# Editing a minibinder against the lysozyme inhibitor Ivy

The target is the inhibitor of lysozyme (Ivy) from an unclassified Novosphingobium.

Target sequence: MIATRIAVTALTFLASAAALAAPPAKAPPVEAYVGKYPFDKVDGVSFLDHPAVRAAVTRAVSDPKARAWLLDAKGSPFPQVKRENAELVVIGCQQHACDRRNWAIYFNPASNRTRVCYSATGAQSRWYNGRGGSRVLAGSCPS

Starting binder: DEEEEEEFMRLYYDFFVDYFKILLRKYRAYRRLKEAGEATEEDRAKLRKYARNLREEIRAFQERYKDATSEEAREFFRAADEMLAVIERVLAAA

Here is the predicted structure of the unmutated complex.
């Protein structure tokens, strides 16, 4: 009876992005996290543990060290999730080294895609565009 | 749990202090450009955005923990008020 979900995917050949945009039945809409800390739970799920967010970051960020800081950074403080235009923005940094090791997630809930910035040094940052590419810019990630 | 809340407050206190020090460095750099006649409106807007965002984050954290009574909470609120006062001076001057 999993075939029902496959049939829905098959009916949306040209609208596969719309199928990816739909939230899982167990997880809330990602927009529900605006104004909450990334560790706060909505319906038992935090922003950083949200399957759409984790999947998008995993797809966008090829560097496993960067992924660890973005997704598994135990003890790192995070400001509240903010909306900037069409994106939800979450920033973070390494405690006591926020001007050196820092990152930002710009998640688009309409497409379930994200662009991600990561800096290990603060002198340069790598911007993952969410389409398999990245570019290095001078300076830290935006905060 | 009360111990967990105190740990979060200590982590966020350090986080806000780190960002506050970064704001002060950004402000000093902006003042150097302004004194040299090289500051742009974009430079000013970026500094002001950073300052407003930090102000908002400090105030949001104060509101979330407004009922906390631990020594860590009292130290945080005192330090937060001091940082907010300096942030307001940066916004007024920039």
């Amino acid at each position: 009876m999993i075939a029902t979900r496959i049939a829905v995917t098959a009916l949306t050949f040209l609208a596969s992005a719309a199928a990816l945009a739909a939230p899982p039945a167990k997880a809330p809409p990602v927009e529900a996290y605006v104004g909450k800390y990334p560790f706060d739970k909505v319906d038992g799920v935090s922003f950083l543990d949200h399957p759409a967010v984790r999947a998008a970051v995993t797809r966008a960020v090829s560097d496993p060290k960067a992924r660890a800081w973005l997704l598994d950074a135990k003890g790192s403080p995070f400001p509240q999730v903010k909306r900037e235009n069409a994106e939800l923005v979450v920033i973070g940094c390494q405690q006591h080294a926020c001007d050196r090791r820092n990152w930002a997630i710009y998640f688009n809930p309409a497409s379930n895609r994200t662009r991600v910035c990561y800096s290990a040094t603060g002198a340069q940052s790598r911007w993952y565009n969410g389409r398999g590419g990245s570019r290095v810019l001078a300076g830290s990630c935006p905060s | 749990d009360e111990e967990e809340e105190e740990e979060f407050m200590r982590l966020y206190y350090d986080f806000f202090v780190d960002y506050f020090k970064i704001l002060l460095r950004k402000y000093r750099a902006y003042r150097r450009l302004k004194e040299a006649g090289e500051a742009t409106e974009e430079d000013r807007a970026k500094l002001r955005k950073y300052a407003r965002n930090l102000r908002e984050e400090i105030r949001a954290f104060q509101e979330r923990y407004k009922d906390a009574t631990s020594e860590e909470a009292r130290e945080f609120f005192r330090a937060a008020d001091e940082m907010l006062a300096v942030i307001e001076r940066v916004l007024a001057a920039a």

All structures and binding outcomes here are computed predictions, with no affinity measurements behind them.

## Charged contacts and their neighbours

Mutant 1 changes binder lysine 49 to glutamate and alanine 60 to valine. In the template, the best design so far, Lys49 forms a salt bridge with target Glu84, and Ala60 grazes target Tyr37 and Gln80. What happens to binding?

Prediction: Affinity is about the same, and the starting design remains the template. Val60 rests against Gln80, while Glu49 finds no lasting partner. The bridge seems dispensable here, unless the edits offset each other.

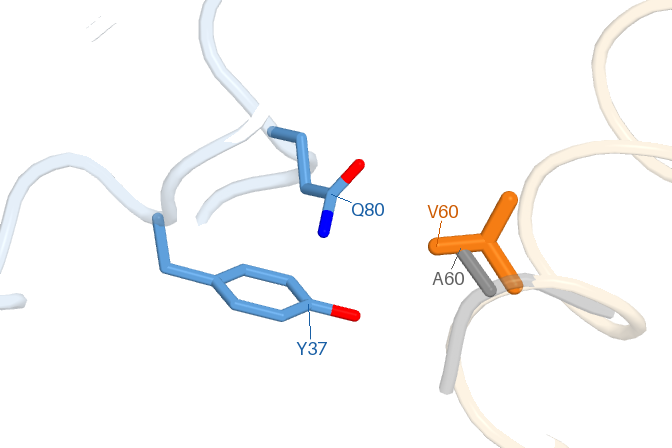
Binder alanine 60 to valine near target Tyr37 and Gln80, with the old side chain gray, the new one orange and target residues blue. Each close-up shows one of several predicted models, with close polar atoms joined by dashes; the text follows the consensus of the predictions, so the two can differ.

Mutant 2 changes arginine 25 to histidine and arginine 64 to alanine. Arg25, in helix 1, pairs with target Asp99; Arg64, in helix 2, pairs with target Asp40 and lies against Tyr37. How does it compare?

Prediction: Predicted affinity is lower, and the binder cannot be placed reliably. Losing positive partners for the aspartates is a plausible cause, though either edit could dominate.

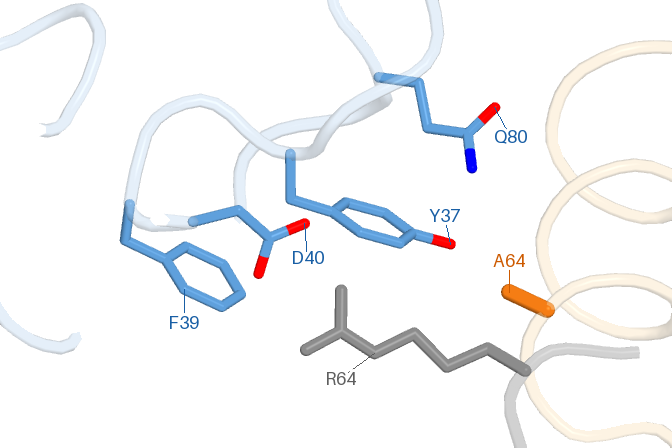
Arginine 64 to alanine, with target Tyr37, Phe39, Asp40 and Gln80.

Mutant 3 changes arginine 25 to glutamate and lysine 49 to tryptophan. The old residues bridge to target Asp99 and Glu84, respectively. What follows?

Prediction: The mutant has lower predicted affinity and an uncertain binding arrangement. Glu25 may repel Asp99, but the bulky tryptophan could also contribute.

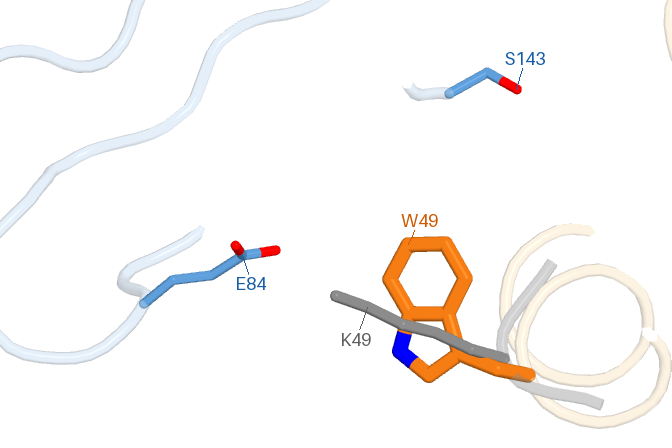
Lysine 49 to tryptophan, with target Glu84 and Ser143.

Mutant 4 changes glutamate 56 to aspartate and glutamate 57 to isoleucine, both in helix 2. Glu56 brushes target Lys82. Glu57 forms a salt bridge with that lysine, contacts target Pro79 and hydrogen-bonds to the Gln80 backbone. Does affinity shift?

Prediction: Predicted affinity hardly moves, so the template stays. Ile57 keeps only Pro79, Asp56 has no steady contact, and binder Tyr12 loses its hydrogen bond to target Phe78. Why these losses cost so little is unclear.

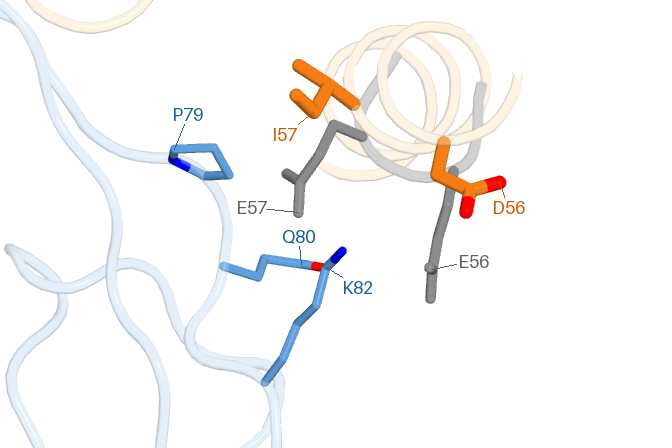
Glutamate 57 to isoleucine and glutamate 56 to aspartate, with target Pro79, Gln80 and Lys82.

## The central loops and the Tyr37 side

Mutant 5 changes phenylalanine 15 to tryptophan and glutamate 56 to arginine. Phe15, in helix 1, nestles among target Pro77, Pro79, Cys93 and Cys98; Glu56 skims target Lys82. What is the effect?

Prediction: Computed affinity is essentially level, and the template is kept. Trp15 reaches target residues 75 to 78, Cys93 and Gln95, while Arg56 puts a like charge near Lys82. The nonpolar patch apparently accommodates a larger ring, though repulsion could mask a gain.

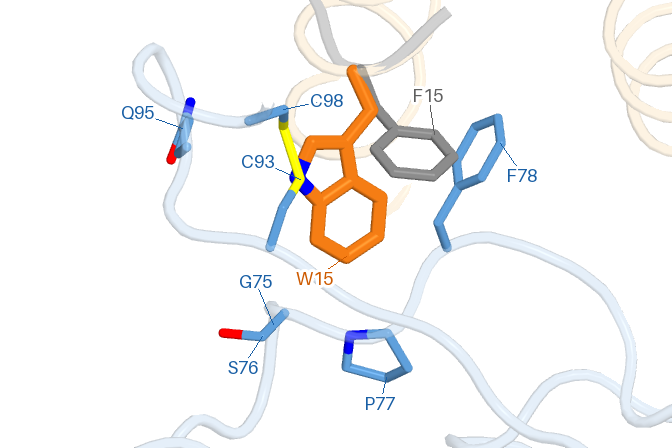
Phenylalanine 15 to tryptophan, with target residues including Pro77, Phe78, Cys93 and Cys98.

Mutant 6 changes leucine 11 to tyrosine and phenylalanine 61 to histidine. Leu11 touches target Gly75 and Gln95, and Phe61 leans on target Tyr37. How does it fare?

Prediction: Predicted affinity falls. Tyr11 contacts target Pro77 instead, and His61 only grazes Tyr37. Binder Phe15 loses target Pro79, and binder Tyr19 loses target Ile91 and Ser143, suggesting that one or both edits loosen the central packing.

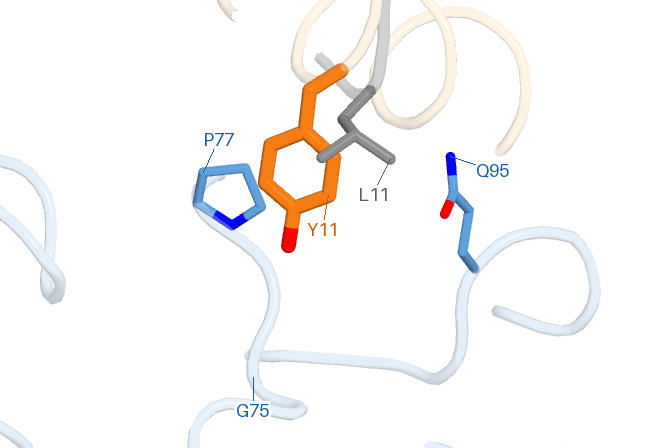
Leucine 11 to tyrosine, with target Gly75, Pro77 and Gln95.

Mutant 7 changes aspartate 14 to proline and arginine 64 to methionine. Asp14 sits against target His96, while Arg64 engages target Tyr37 and Asp40. What should we expect?

Prediction: Predicted affinity is much lower, and no dependable complex emerges. Proline lacks a backbone NH and may disrupt helix 1, while methionine cannot form a salt bridge. Their effects cannot be separated.

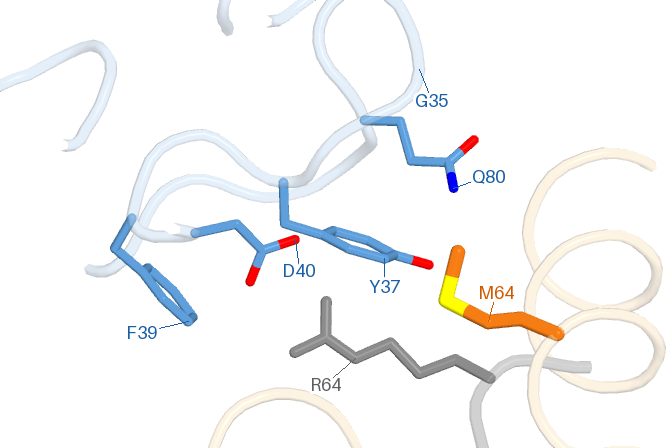
Arginine 64 to methionine, with target Tyr37, Phe39 and Asp40.

Mutant 8 changes glutamate 57 to glutamine and alanine 60 to glycine. Glu57 engages target Pro79, Gln80 and Lys82, and Ala60 lightly touches target Tyr37 and Gln80. Which way does binding go?

Prediction: Predicted affinity is higher, and this mutant becomes the template. Gln57 retains only Pro79, and Gly60 still makes slight contact. Binder Phe61 gains a backbone hydrogen bond to target Tyr37, binder Asp18 settles against target His96, and the Lys49 bridge disappears. The helices may seat more favorably, but the contacts do not clearly explain the gain or assign it to either edit.

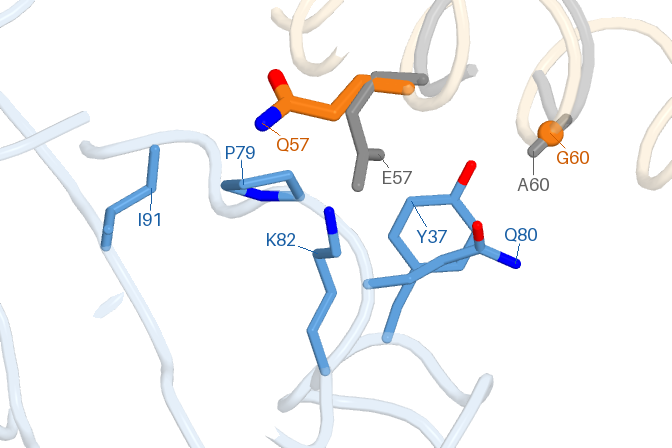
Glutamate 57 to glutamine and alanine 60 to glycine, with target Tyr37, Pro79, Gln80 and Lys82.

## Around the His96 loop

Mutant 9 changes glutamate 4 to leucine and aspartate 18 to serine. Glu4 has no regular target contact; Asp18 touches target His96 and Cys98 and hydrogen-bonds to the His96 backbone. What results?

Prediction: There is little change in predicted affinity, and the template stands. Leu4 stays clear of the target, and Ser18 keeps only Cys98. The aspartate's hydrogen bond appears to add little.

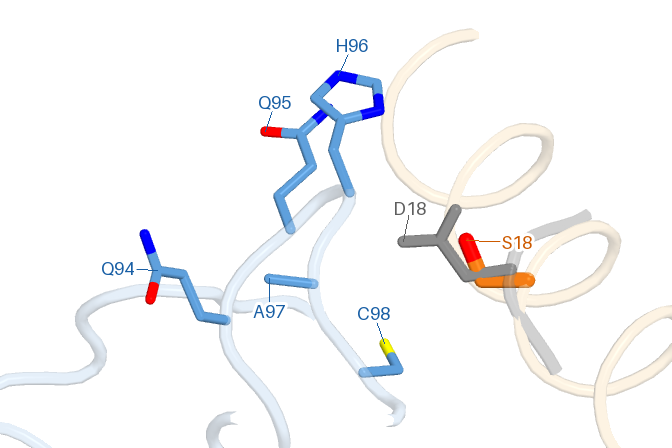
Aspartate 18 to serine, with target His96, Ala97 and Cys98.

Mutant 10 changes phenylalanine 15 to methionine and aspartate 18 to arginine. In this template, Phe15 lies against target Cys93 and Cys98, and Asp18 meets target His96 and Cys98. How does the pair perform?

Prediction: Predicted affinity drops sharply, leaving the binder's placement uncertain. The nonpolar patch may need an aromatic ring, or arginine may crowd the loop, or both.

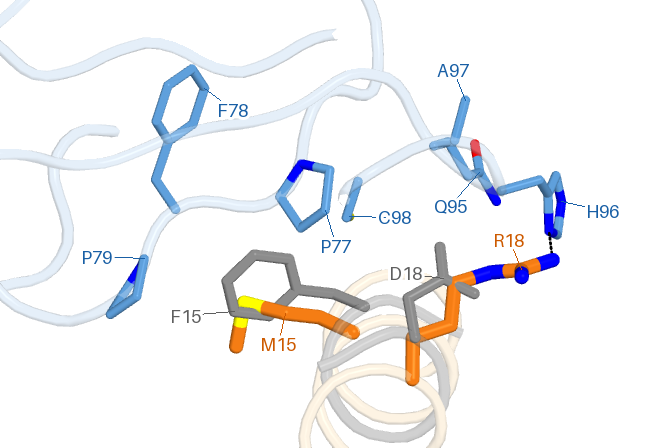
Phenylalanine 15 to methionine and aspartate 18 to arginine, with target Pro77, Pro79, His96 and Cys98.

Mutant 11 changes aspartate 18 to glutamine and tyrosine 50 to glutamate. Asp18 bonds to the target's His96 backbone and touches Cys98, while Tyr50 only brushes target Ser143. What happens?

Prediction: Predicted affinity is much higher, and both edits enter the template. Gln18 contacts His96 and Cys98 and hydrogen-bonds to the backbone of target Ala97 and Cys98. Glu50 remains marginal. Binder Lys49 regains its bridge, while binder Asp14 lets go of target Gln95 and His96. Glutamine's amide, which both donates and accepts hydrogen bonds, plausibly suits this loop, although the edit is not tested alone.

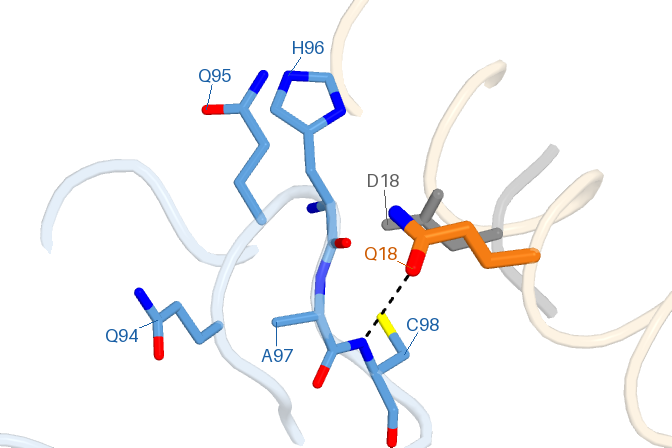
Aspartate 18 to glutamine, with target Gln95, His96, Ala97 and Cys98.

## The acidic flanks and aromatic contacts

Mutant 12 changes arginine 25 to leucine and arginine 64 to tryptophan. Arg25 pairs with target Asp99, and Arg64 pairs with target Asp40 while lying along Tyr37 and Phe39. How does binding respond?

Prediction: Far lower affinity is predicted, with no trustworthy docking arrangement. As in mutant 2, both aspartates lose their positive partners, and hydrophobic bulk seems a poor substitute.

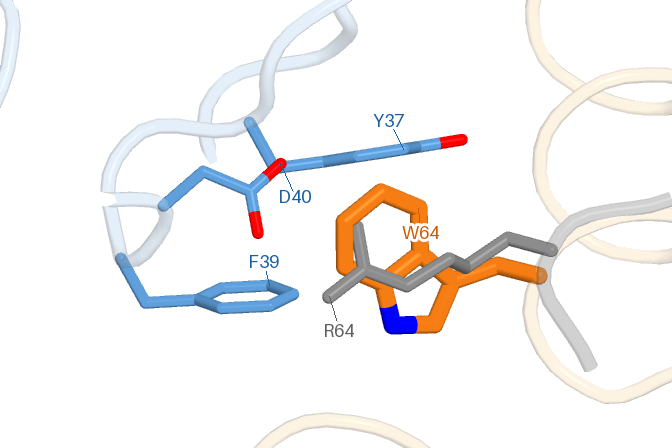
Arginine 64 to tryptophan, overlaid on the template's pose, with target Tyr37, Phe39 and Asp40.

Mutant 13 changes lysine 49 to leucine and glutamate 56 to leucine. In the current template, these residues form salt bridges with target Glu84 and Lys82, respectively. What is the outcome?

Prediction: Predicted affinity is much lower. Neither leucine holds a target contact, and binder Leu11 loses target Gln95, though binder Gln57 gains a hydrogen bond to the target's Gln80 backbone. Earlier templates manage without either bridge, so the cost may come from placing two nonpolar residues by this charged strand.

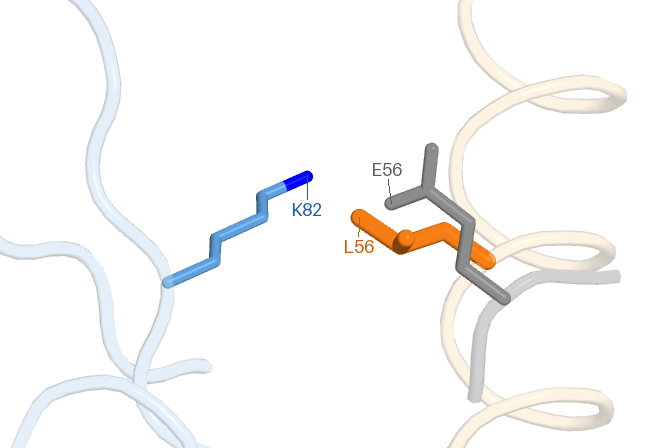
Glutamate 56 to leucine, with target Lys82.

Mutant 14 changes tyrosine 12 to valine and phenylalanine 61 to valine. Tyr12 contacts target Tyr37, Pro77 and Phe78 and hydrogen-bonds to the Phe78 backbone. Phe61 meets Tyr37 through packing and a backbone hydrogen bond. Where does this mutant land?

Prediction: Its predicted affinity is far lower. Val61 preserves both interactions with Tyr37, but Val12 keeps only Pro77, and binder Ile22 loses target Cys98. The missing tyrosine is the likelier cause, though valine's weak helix preference could matter at either position.

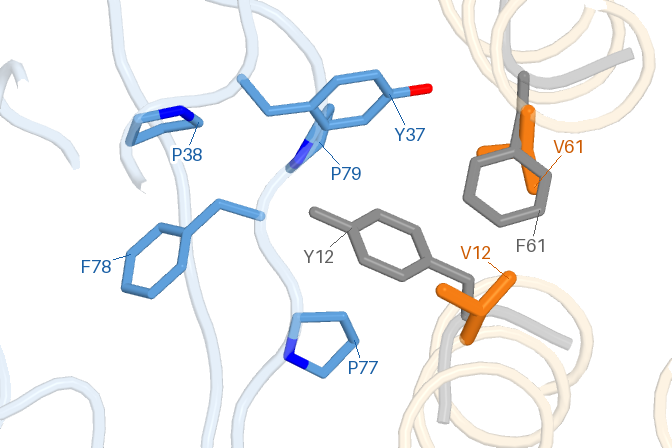
Tyrosine 12 to valine and phenylalanine 61 to valine, with target Tyr37, Pro77 and Phe78.

Mutant 15 changes phenylalanine 61 to isoleucine and arginine 64 to leucine. Both old residues rest against target Tyr37, and Arg64 also reaches target Phe39 and Asp40. What does this do?

Prediction: The edits greatly lower predicted affinity, and the complex is no longer modelled with confidence. Aliphatic side chains probably cannot replace the combination of ring and positive charge here.

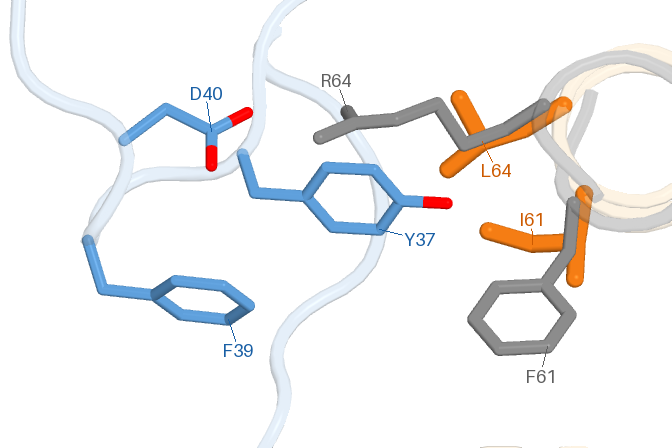
Arginine 64 to leucine and phenylalanine 61 to isoleucine, with target Tyr37, Phe39 and Asp40.

Mutant 16 changes arginine 25 to lysine and glutamate 50 to threonine. Arg25 bridges to target Asp99, and Glu50 skims target Ser143. How does it compare?

Prediction: Expected affinity is about equal, so the template is retained. Thr50 stays peripheral, and Lys25 makes no persistent contact. The specific bridge thus seems optional, though nearby positive charge may still help.

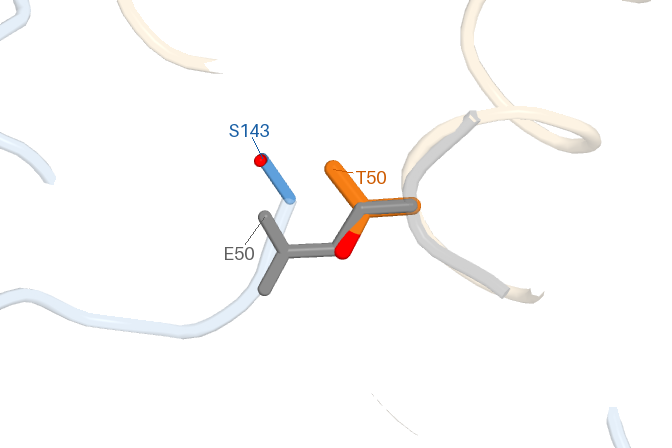
Glutamate 50 to threonine, with target Ser143.

## What the target favors

The best design is mutant 11, with much higher predicted affinity than the start and a confidently modelled interface. It carries aspartate 18 to glutamine, tyrosine 50 to glutamate, glutamate 57 to glutamine and alanine 60 to glycine.

Final binder: DEEEEEEFMRLYYDFFVQYFKILLRKYRAYRRLKEAGEATEEDRAKLRKEARNLREQIRGFQERYKDATSEEAREFFRAADEMLAVIERVLAAA

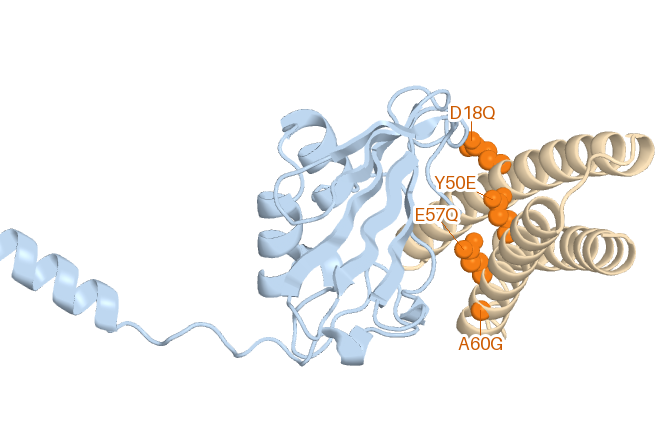
The final complex, with the target pale blue, the binder pale orange and side chains that differ from the start as orange spheres.

Because every mutant carries paired edits, preferences at single positions are inferences. In helix 1, the predictions favor tyrosine at 12 against target Pro77 and Phe78, an aromatic ring at 15 over the proline and cysteine patch, and glutamine at 18 along the backbone of target Ala97 and Cys98. Binder Leu11, Tyr19 and Ile22 supply the surrounding packing, and arginine or lysine suits position 25 near target Asp99.

In helix 2, they favor phenylalanine at 61 against target Tyr37 and arginine at 64 beside target Asp40, with glutamine at 57 and glycine at 60 as a pair. Positions 49 and 56 appear best kept polar, while 50 seems permissive.

The predictions argue against replacing Arg64, removing the rings at 12 or 15, putting proline within helix 1, and placing hydrophobic residues opposite the target's charged side chains.